Designing a nanobody against a DUF3791 domain-containing protein

A phenylalanine lies amid the helices of this site, in a hydrophobic patch bordered by acidic side chains, a lysine and an arginine. It belongs to the target, a DUF3791 domain-containing protein from the FCB group of bacteria.

Target sequence: MNEQQQNRVTYIIYCINAFAERYKLSAKQAFAYLQRFKGLVFLDECYEAEHQLSLSDAVDDLSVICKRNGGGLG

Starting nanobody: QWQLVESGGGLVQAGGSLRLSCTASGFRGEIFGVGWYRQTAGNEREWVAFISITGRIVYADSVKGRFTISRDNAKNTVYLQMNSLKPEDTAVYYCATLIRDDDTPTGIGPYWGQGTPVTVSS

A model of the two together, with the target as the first chain:
């Protein structure tokens, strides 16, 4: 895994952990939720933009995206 | 049944301005974000600017302070105001909308316009 892939993976992990903290979930629960409701796909598709935001702002985007894709949180 | 229509490209001298538009005519779903990208011959598309569903705005470093993205929800249109244009801004500019698409493996598909060419002469 090259440095660019490592940075992307690291950012996604930070977002999962920030999302877990926001909604009082375990990291495993947050990962499953973000995967199920398209949050991880959104992060991957929009990495270049999203990683420039604060984690709090990124979690705001994730909350709305997941809710619009059937999620109950947010 | 819906279409993504880009406009506003053209020829302009260095230091000049252009405003690009991206309109999702007839779209009735949710747009998760809109990005502007540009591409020169023989190169990969380069991200330029993005506005998210919550209204967060980010720019590539190469355009910060010169380009402004904005949204008019009443017209279902996203704009890219390009000021202080340089010859290196010459490219075909694309908008991309990220929407829910249950017909893709991921369930989200970027949809691209056909592109609008921008030429900045020195």
């Amino acid at each position: 895994m090259n440095e660019q892939q490592q940075n992307r993976v690291t950012y996604i992990i930070y977002c999962i952990n920030a999302f877990a903290e926001r909604y009082k979930l375990s990291a495993k629960q947050a990962f499953a939720y973000l995967q199920r409701f398209k949050g991880l796909v959104f992060l991957d598709e929009c990495y270049e933009a999203e990683h420039q935001l604060s984690l709090s702002d990124a979690v705001d985007d994730l909350s709305v995206i997941c809710k619009r894709n059937g999620g109950g949180l947010g | 049944q819906w279409q993504l229509v880009e406009s506003g490209g053209g020829l302009v001298q260095a230091g000049g301005s252009l405003r690009l538009s991206c309109t999702a005519s007839g779209f009735r779903g949710e747009i998760f974000g809109v990005g502007w990208y540009r591409q020169t011959a023989g190169n990969e598309r380069e991200w330029v600017a993005f506005i998210s569903i919550t209204g967060r705005i980010v720019y590539a470093d190469s355009v910060k302070g010169r380009f402004t993205i904005s949204r008019d929800n009443a017209k279902n249109t996203v704009y890219l105001q390009m000021n202080s244009l340089k010859p290196e801004d010459t490219a075909v500019y694309y908008c991309a909308t990220l929407i829910r698409d249950d017909d893709t493996p991921t369930g989200i598909g970027p949809y691209w316009g056909q592109g609008t060419p921008v030429t900045v002469s020195s």

All structures and binding outcomes here are computer predictions, not measurements. Numbering runs sequentially along each chain, not by an antibody scheme, and the phenylalanine is target Phe42. Substitutions are always in the binder, and each design is compared with its parent sequence, the best so far.

1. I53L and T54S alter CDR2, and L98V alters CDR3. Ile53 rests on target Val64, Ile65 and Arg68, Thr54 touches Val64 and hydrogen-bonds to Asp61, and Leu98 meets Phe42 and Glu45. Adding these substitutions should make binding weaker. No reliable pose emerges, so contacts cannot explain the loss, and the starting sequence stays.

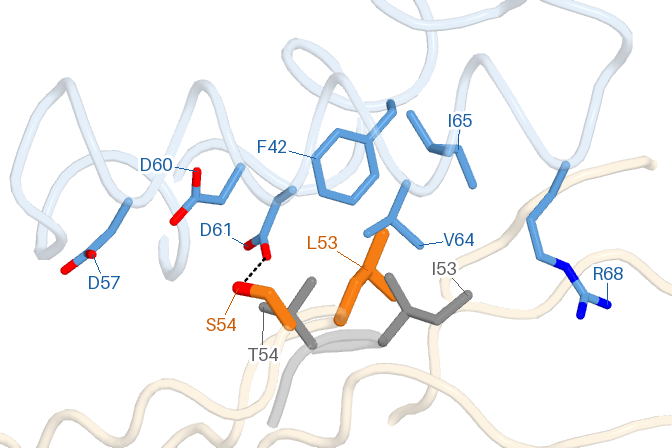
I53L and T54S near target Asp61, Val64, Ile65 and Arg68, with old side chains gray, new ones orange and target residues blue. Throughout, dashed lines are the polar contacts of just the one model drawn; a bond that most other predictions lack is treated as absent in the text.

2. V58A shortens a CDR2 residue touching target Ala49, Gln52 and Leu53, while I108L reshapes a CDR3 residue lying against Lys38 and Val41. The variant behaves as a much improved binder in the model and becomes the parent sequence. Ala58 gives up target Leu53, and Leu108 adds Phe42. Moving the side-chain branch outward may improve hydrophobic packing, though either substitution could be responsible.

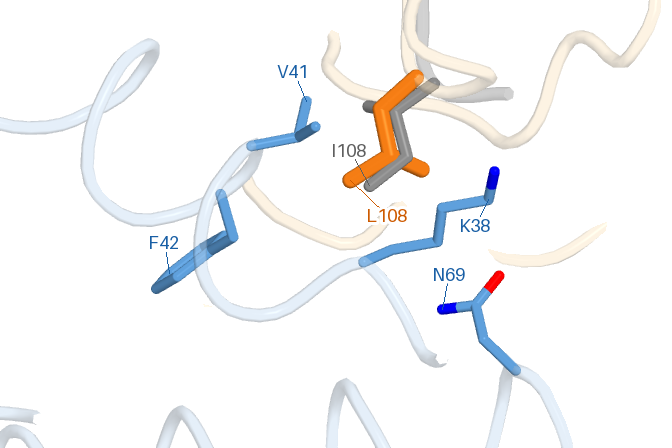
I108L beside target Lys38, Val41 and Phe42.

3. This design combines T54I, I57L and L98F. Thr54 hydrogen-bonds to target Asp61, Ile57 in CDR2 grazes Leu53, and Leu98 covers Phe42 and Glu45. Here the substitutions sharply lower predicted binding. Ile54 bonds to target Asp61 only through backbone, Leu57 stays peripheral, and Phe98 trades its partners for Cys46. Binder Arg56 also loses its salt bridge to Asp60. Removing a hydroxyl beside acidic residues and disturbing the Phe42 contact are both plausible costs.

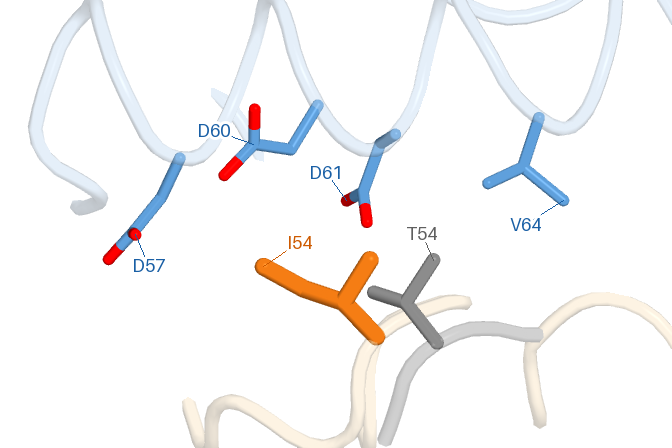
T54I among target Asp57, Asp60, Asp61 and Val64.

4. I53V trims a side chain that meets target Val64 and Ile65, and L108F enlarges one on Lys38, Val41 and Phe42. Per the model, binding moves steeply downward from the parent sequence. Val53 keeps both partners, but Phe108 misses target Phe42. The rigid ring may fit poorly, or valine may fill its space less well.

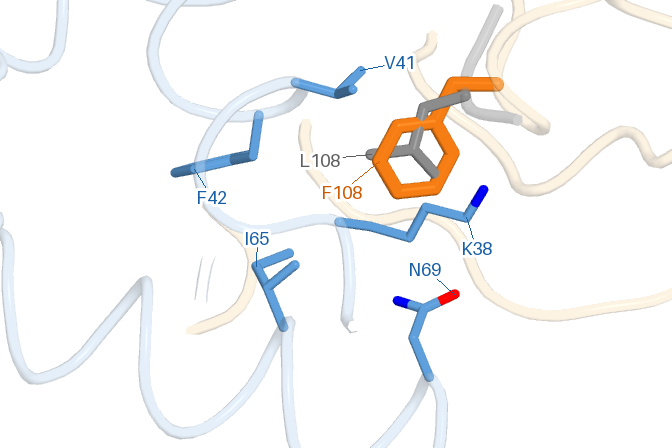
L108F with target Lys38, Val41 and Phe42.

5. E30W and F32S in CDR1 join F50I in CDR2. Glu30 forms a salt bridge with target Arg68, Phe32 leans on Ile65 and Arg68, and Phe50 spans Phe42, Cys46 and Ala49. This binder is predicted to underperform the parent sequence by a wide margin. The pose shifts, Trp30 touches target Arg68 without pairing charges, Ser32 meets Phe42, and Ile50 retains only Ala49. Losing both phenyl rings and the charge probably unseats the binder.

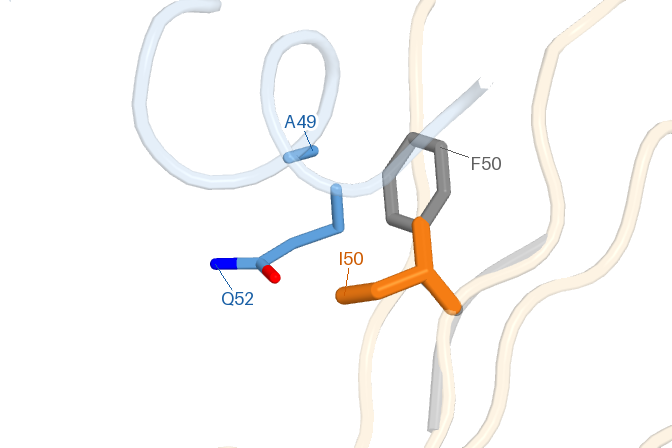
F50I near target Ala49 and Gln52, with the old binder laid onto the new pose.

6. F32K, R56G and G107Q involve all three CDRs. Phe32 contacts target Ile65 and Arg68, Arg56 forms salt bridges with Asp57 and Asp60, and Gly107 brushes Lys38. Together they should make binding far weaker. In a shifted pose, Lys32 sits near target Arg68, Gly56 has no charge to offer, and Gln107 finds no lasting partner. Repulsion between positive charges and the lost salt bridges are likely contributors.

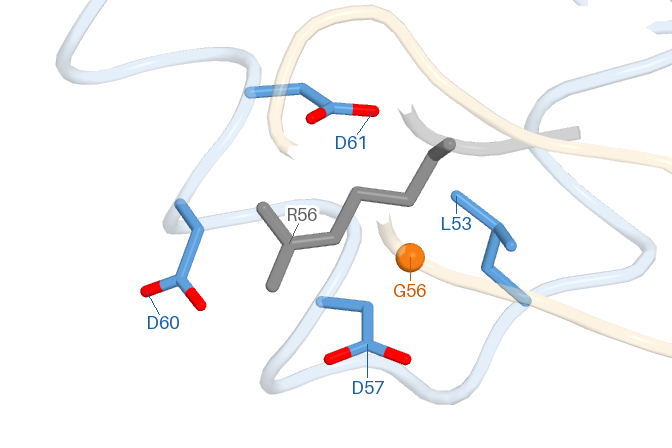
R56G beside target Leu53, Asp57 and Asp60.

7. I31P replaces a CDR1 residue that makes no consistent contact with the target. The variant is modelled as a severely compromised binder. Pro31 also lacks a partner, yet binder Phe50 and Leu108 lose target Phe42, and Arg56 no longer lies against Asp60. Proline restricts the backbone, so a change in loop shape may spread across the interface.

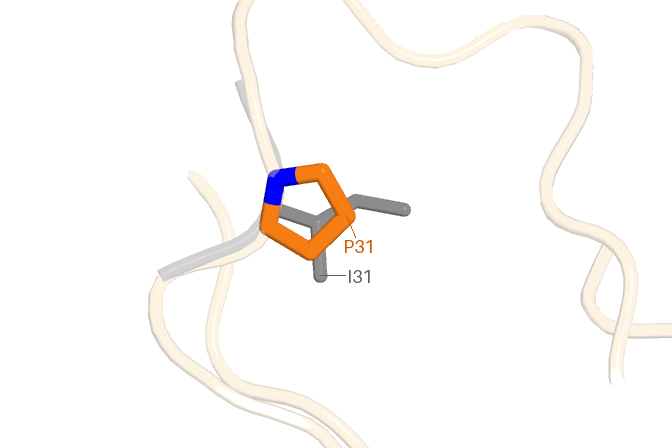
I31P, with no target residue close enough to draw.

8. A58G removes the methyl group that nestles against target Ala49 and Gln52. This greatly lowers expected binding. Gly58 makes no stable contact, which suggests that even this small piece of packing matters. Glycine's flexibility may also loosen the backbone.

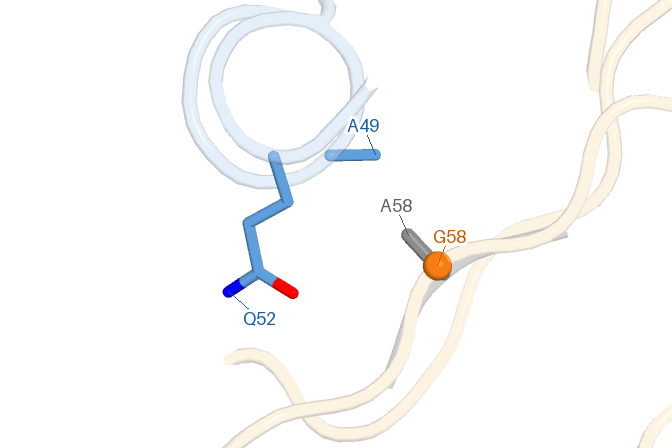
A58G next to target Ala49 and Gln52.

9. S52K puts lysine in place of a CDR2 serine that hydrogen-bonds to target Asp61. Computed binding moves far below that of the parent sequence. The variant cannot be placed with confidence, so any explanation is tentative. Lysine complements aspartate in charge, but may be too long for the space serine occupies.

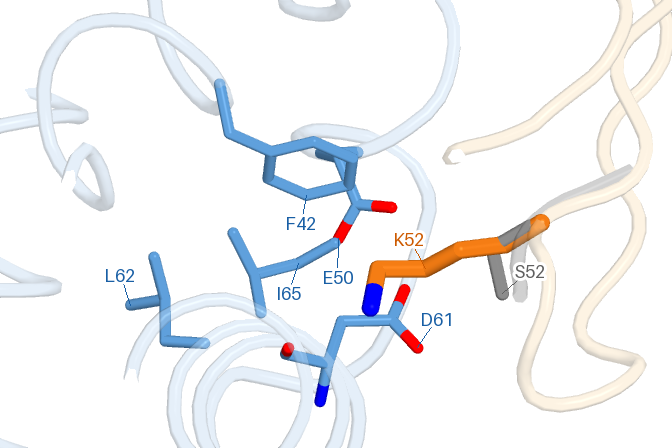
S52K laid onto the earlier design's pose, near target Phe42, Glu50, Asp61 and Ile65.

10. F32W enlarges the ring resting on target Ile65 and Arg68. Modelled in complex with the target, the variant is seemingly a much weaker binder. Trp32 reaches target Lys38, Phe42, Ile65 and Asn69, but binder Phe50 loses Phe42 and binder Leu108 loses Lys38. The larger ring appears to gain contacts at its neighbours' expense.

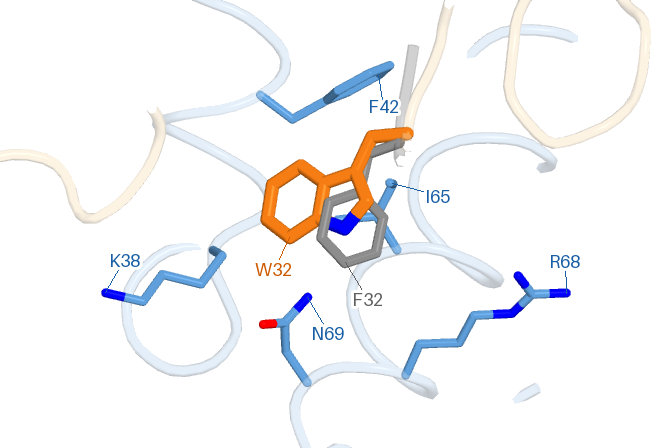
F32W among target Lys38, Phe42, Ile65, Arg68 and Asn69.

11. E30Q neutralizes the partner of target Arg68, and Y59S changes a CDR2 residue with a backbone hydrogen bond to target Gln52. Adding the pair should make binding much weaker. The resulting pose is too uncertain to read. Glutamine cannot form a salt bridge, and the tyrosine ring may support CDR2, but these effects cannot be separated.

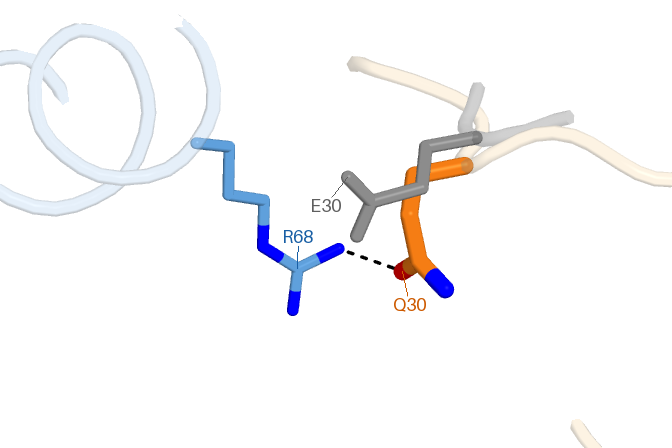
E30Q beside target Arg68.

12. E30D shortens the acidic side chain paired with target Arg68 by one methylene. The variant is predicted to be an improved binder and becomes the parent sequence. Asp30 keeps both the packing and the salt bridge, so the contacts do not explain the gain. A shorter side chain may sacrifice less freedom on binding.

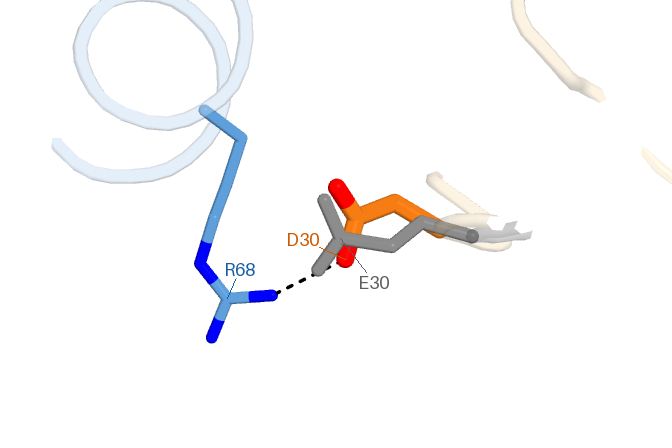
E30D beside target Arg68.

13. A58R places a long, charged side chain where alanine meets target Ala49 and Gln52, and L98I moves the branch of the leucine on Phe42 and Glu45. Here predicted binding drops sharply. No dependable pose is available. Crowding at binder position 58 is a reasonable guess, though Ile98 may contribute.

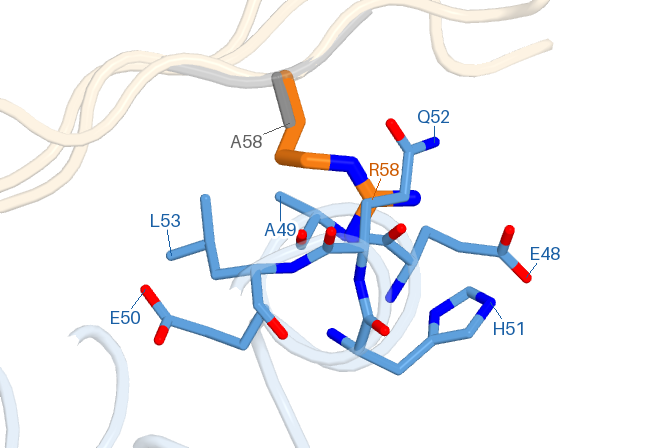
A58R laid onto the earlier design's pose, near target Ala49, Gln52 and Leu53.

14. L108M substitutes an unbranched side chain for the leucine on target Lys38, Val41 and Phe42. Per the model, binding moves neither clearly up nor down, and the parent sequence stays. Met108 keeps the same partners, while in CDR3 Pro110 gains target Glu45 and Arg100 loses its hydrogen bond to Asn69. Flexible, hydrophobic methionine seems to serve about as well as leucine.

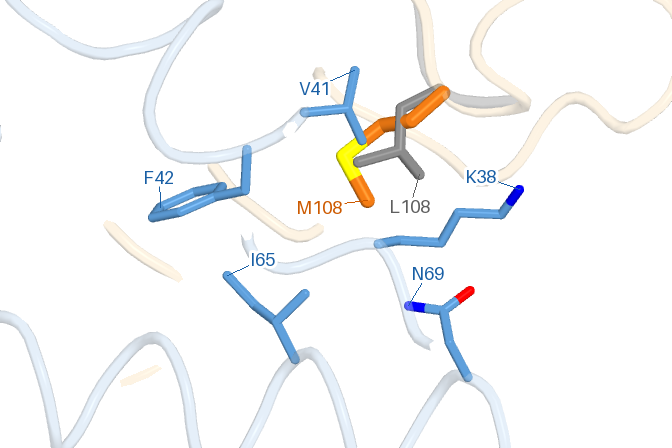
L108M against target Lys38, Val41 and Phe42.

15. R56K and R100N now accompany L108M. Arg56 pairs with target Asp57 and Asp60, Arg100 hydrogen-bonds to Asn69, and Leu108 touches Lys38, Val41 and Phe42. This design outperforms the parent sequence in predicted binding and replaces it. Lys56 keeps a salt bridge only to target Asp60, Asn100 hydrogen-bonds to both Lys38 and Asn69, and binder Phe32 moves from Arg68 to Phe42. Since L108M alone is neutral, the gain probably involves the other substitutions. Uncharged asparagine may suit the neighbourhood of target Lys38 better than arginine does.

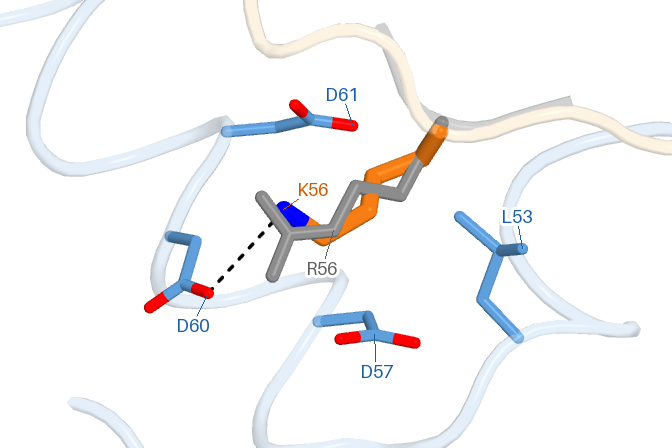
R56K near target Leu53, Asp57 and Asp60.

16. I53V shortens the residue on target Val64, Ile65 and Arg68, and N100E puts a charge on the partner of Lys38 and Asn69. The modelled variant is seemingly a far weaker binder. Val53 loses target Arg68, and Glu100 only skims Lys38 and Asn69, although binder Asp102 gains a salt bridge to Lys38. The lost hydrogen bonds may matter, but I53V, also present in design 4, could share the blame.

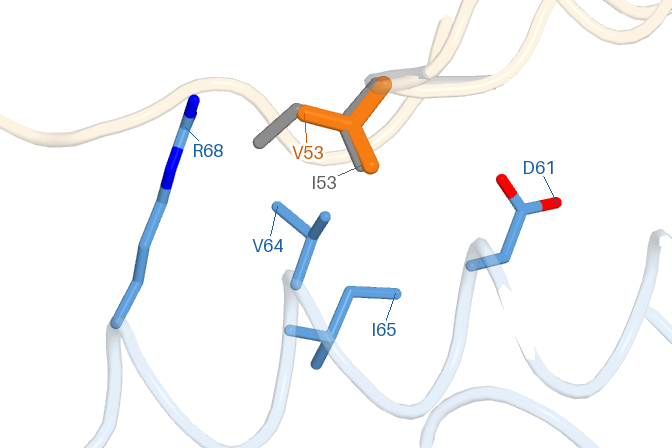
I53V beside target Val64, Ile65 and Arg68.

17. F50H introduces a smaller, more polar ring where phenylalanine covers target Phe42, Cys46 and Ala49. This substitution should make binding much weaker. His50 reaches only target Ala49, and binder Phe32 also loses Phe42. Histidine probably covers this hydrophobic surface too poorly, echoing Ile50 in design 5.

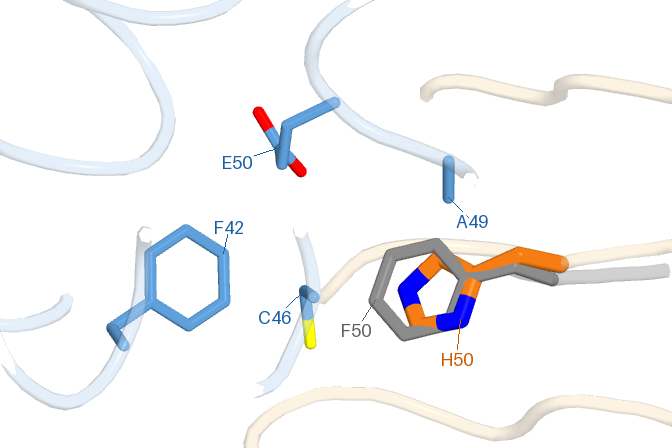
F50H with target Phe42, Cys46, Ala49 and Glu50.

The best overall is design 15, which carries E30D, R56K, V58A, R100N and I108M. It has a confidently modelled interface and is predicted to bind far better than the start.

Final sequence: QWQLVESGGGLVQAGGSLRLSCTASGFRGDIFGVGWYRQTAGNEREWVAFISITGKIAYADSVKGRFTISRDNAKNTVYLQMNSLKPEDTAVYYCATLINDDDTPTGMGPYWGQGTPVTVSS

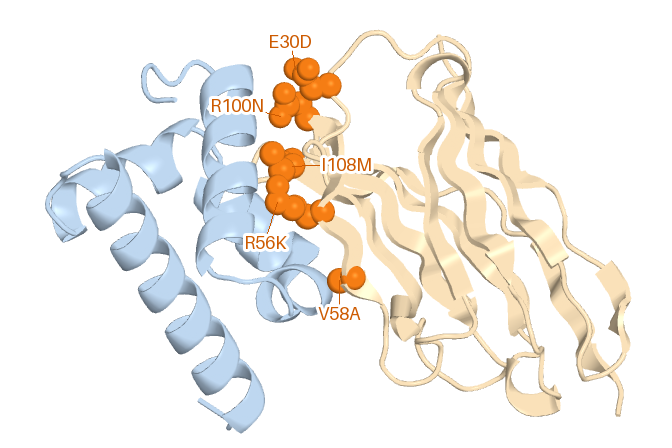
The final complex, with target pale blue, binder pale orange and side chains that differ from the start as orange spheres.

The predictions favor a hydrophobic cluster around target Phe42, built from binder Phe32, Phe50, Leu98 and either leucine or methionine at 108. Alongside it, binder Ile53 covers target Val64 and Ile65, while a small Ala58 and the untested framework residue Trp47 meet Ala49 and Gln52.

Around that core, they favor matched polar partners on the binder: aspartate at 30 for target Arg68, small hydroxyl side chains at 52 and 54 for Asp61, a positive charge at 56 for Asp60, and asparagine at 100 for Lys38 and Asn69. The preferences at 53, 54, 56, 98 and 100 rest on combined substitutions and are less certain. The predictions most clearly argue against proline at 31, tryptophan at 32, histidine at 50, lysine at 52 and glycine at 58.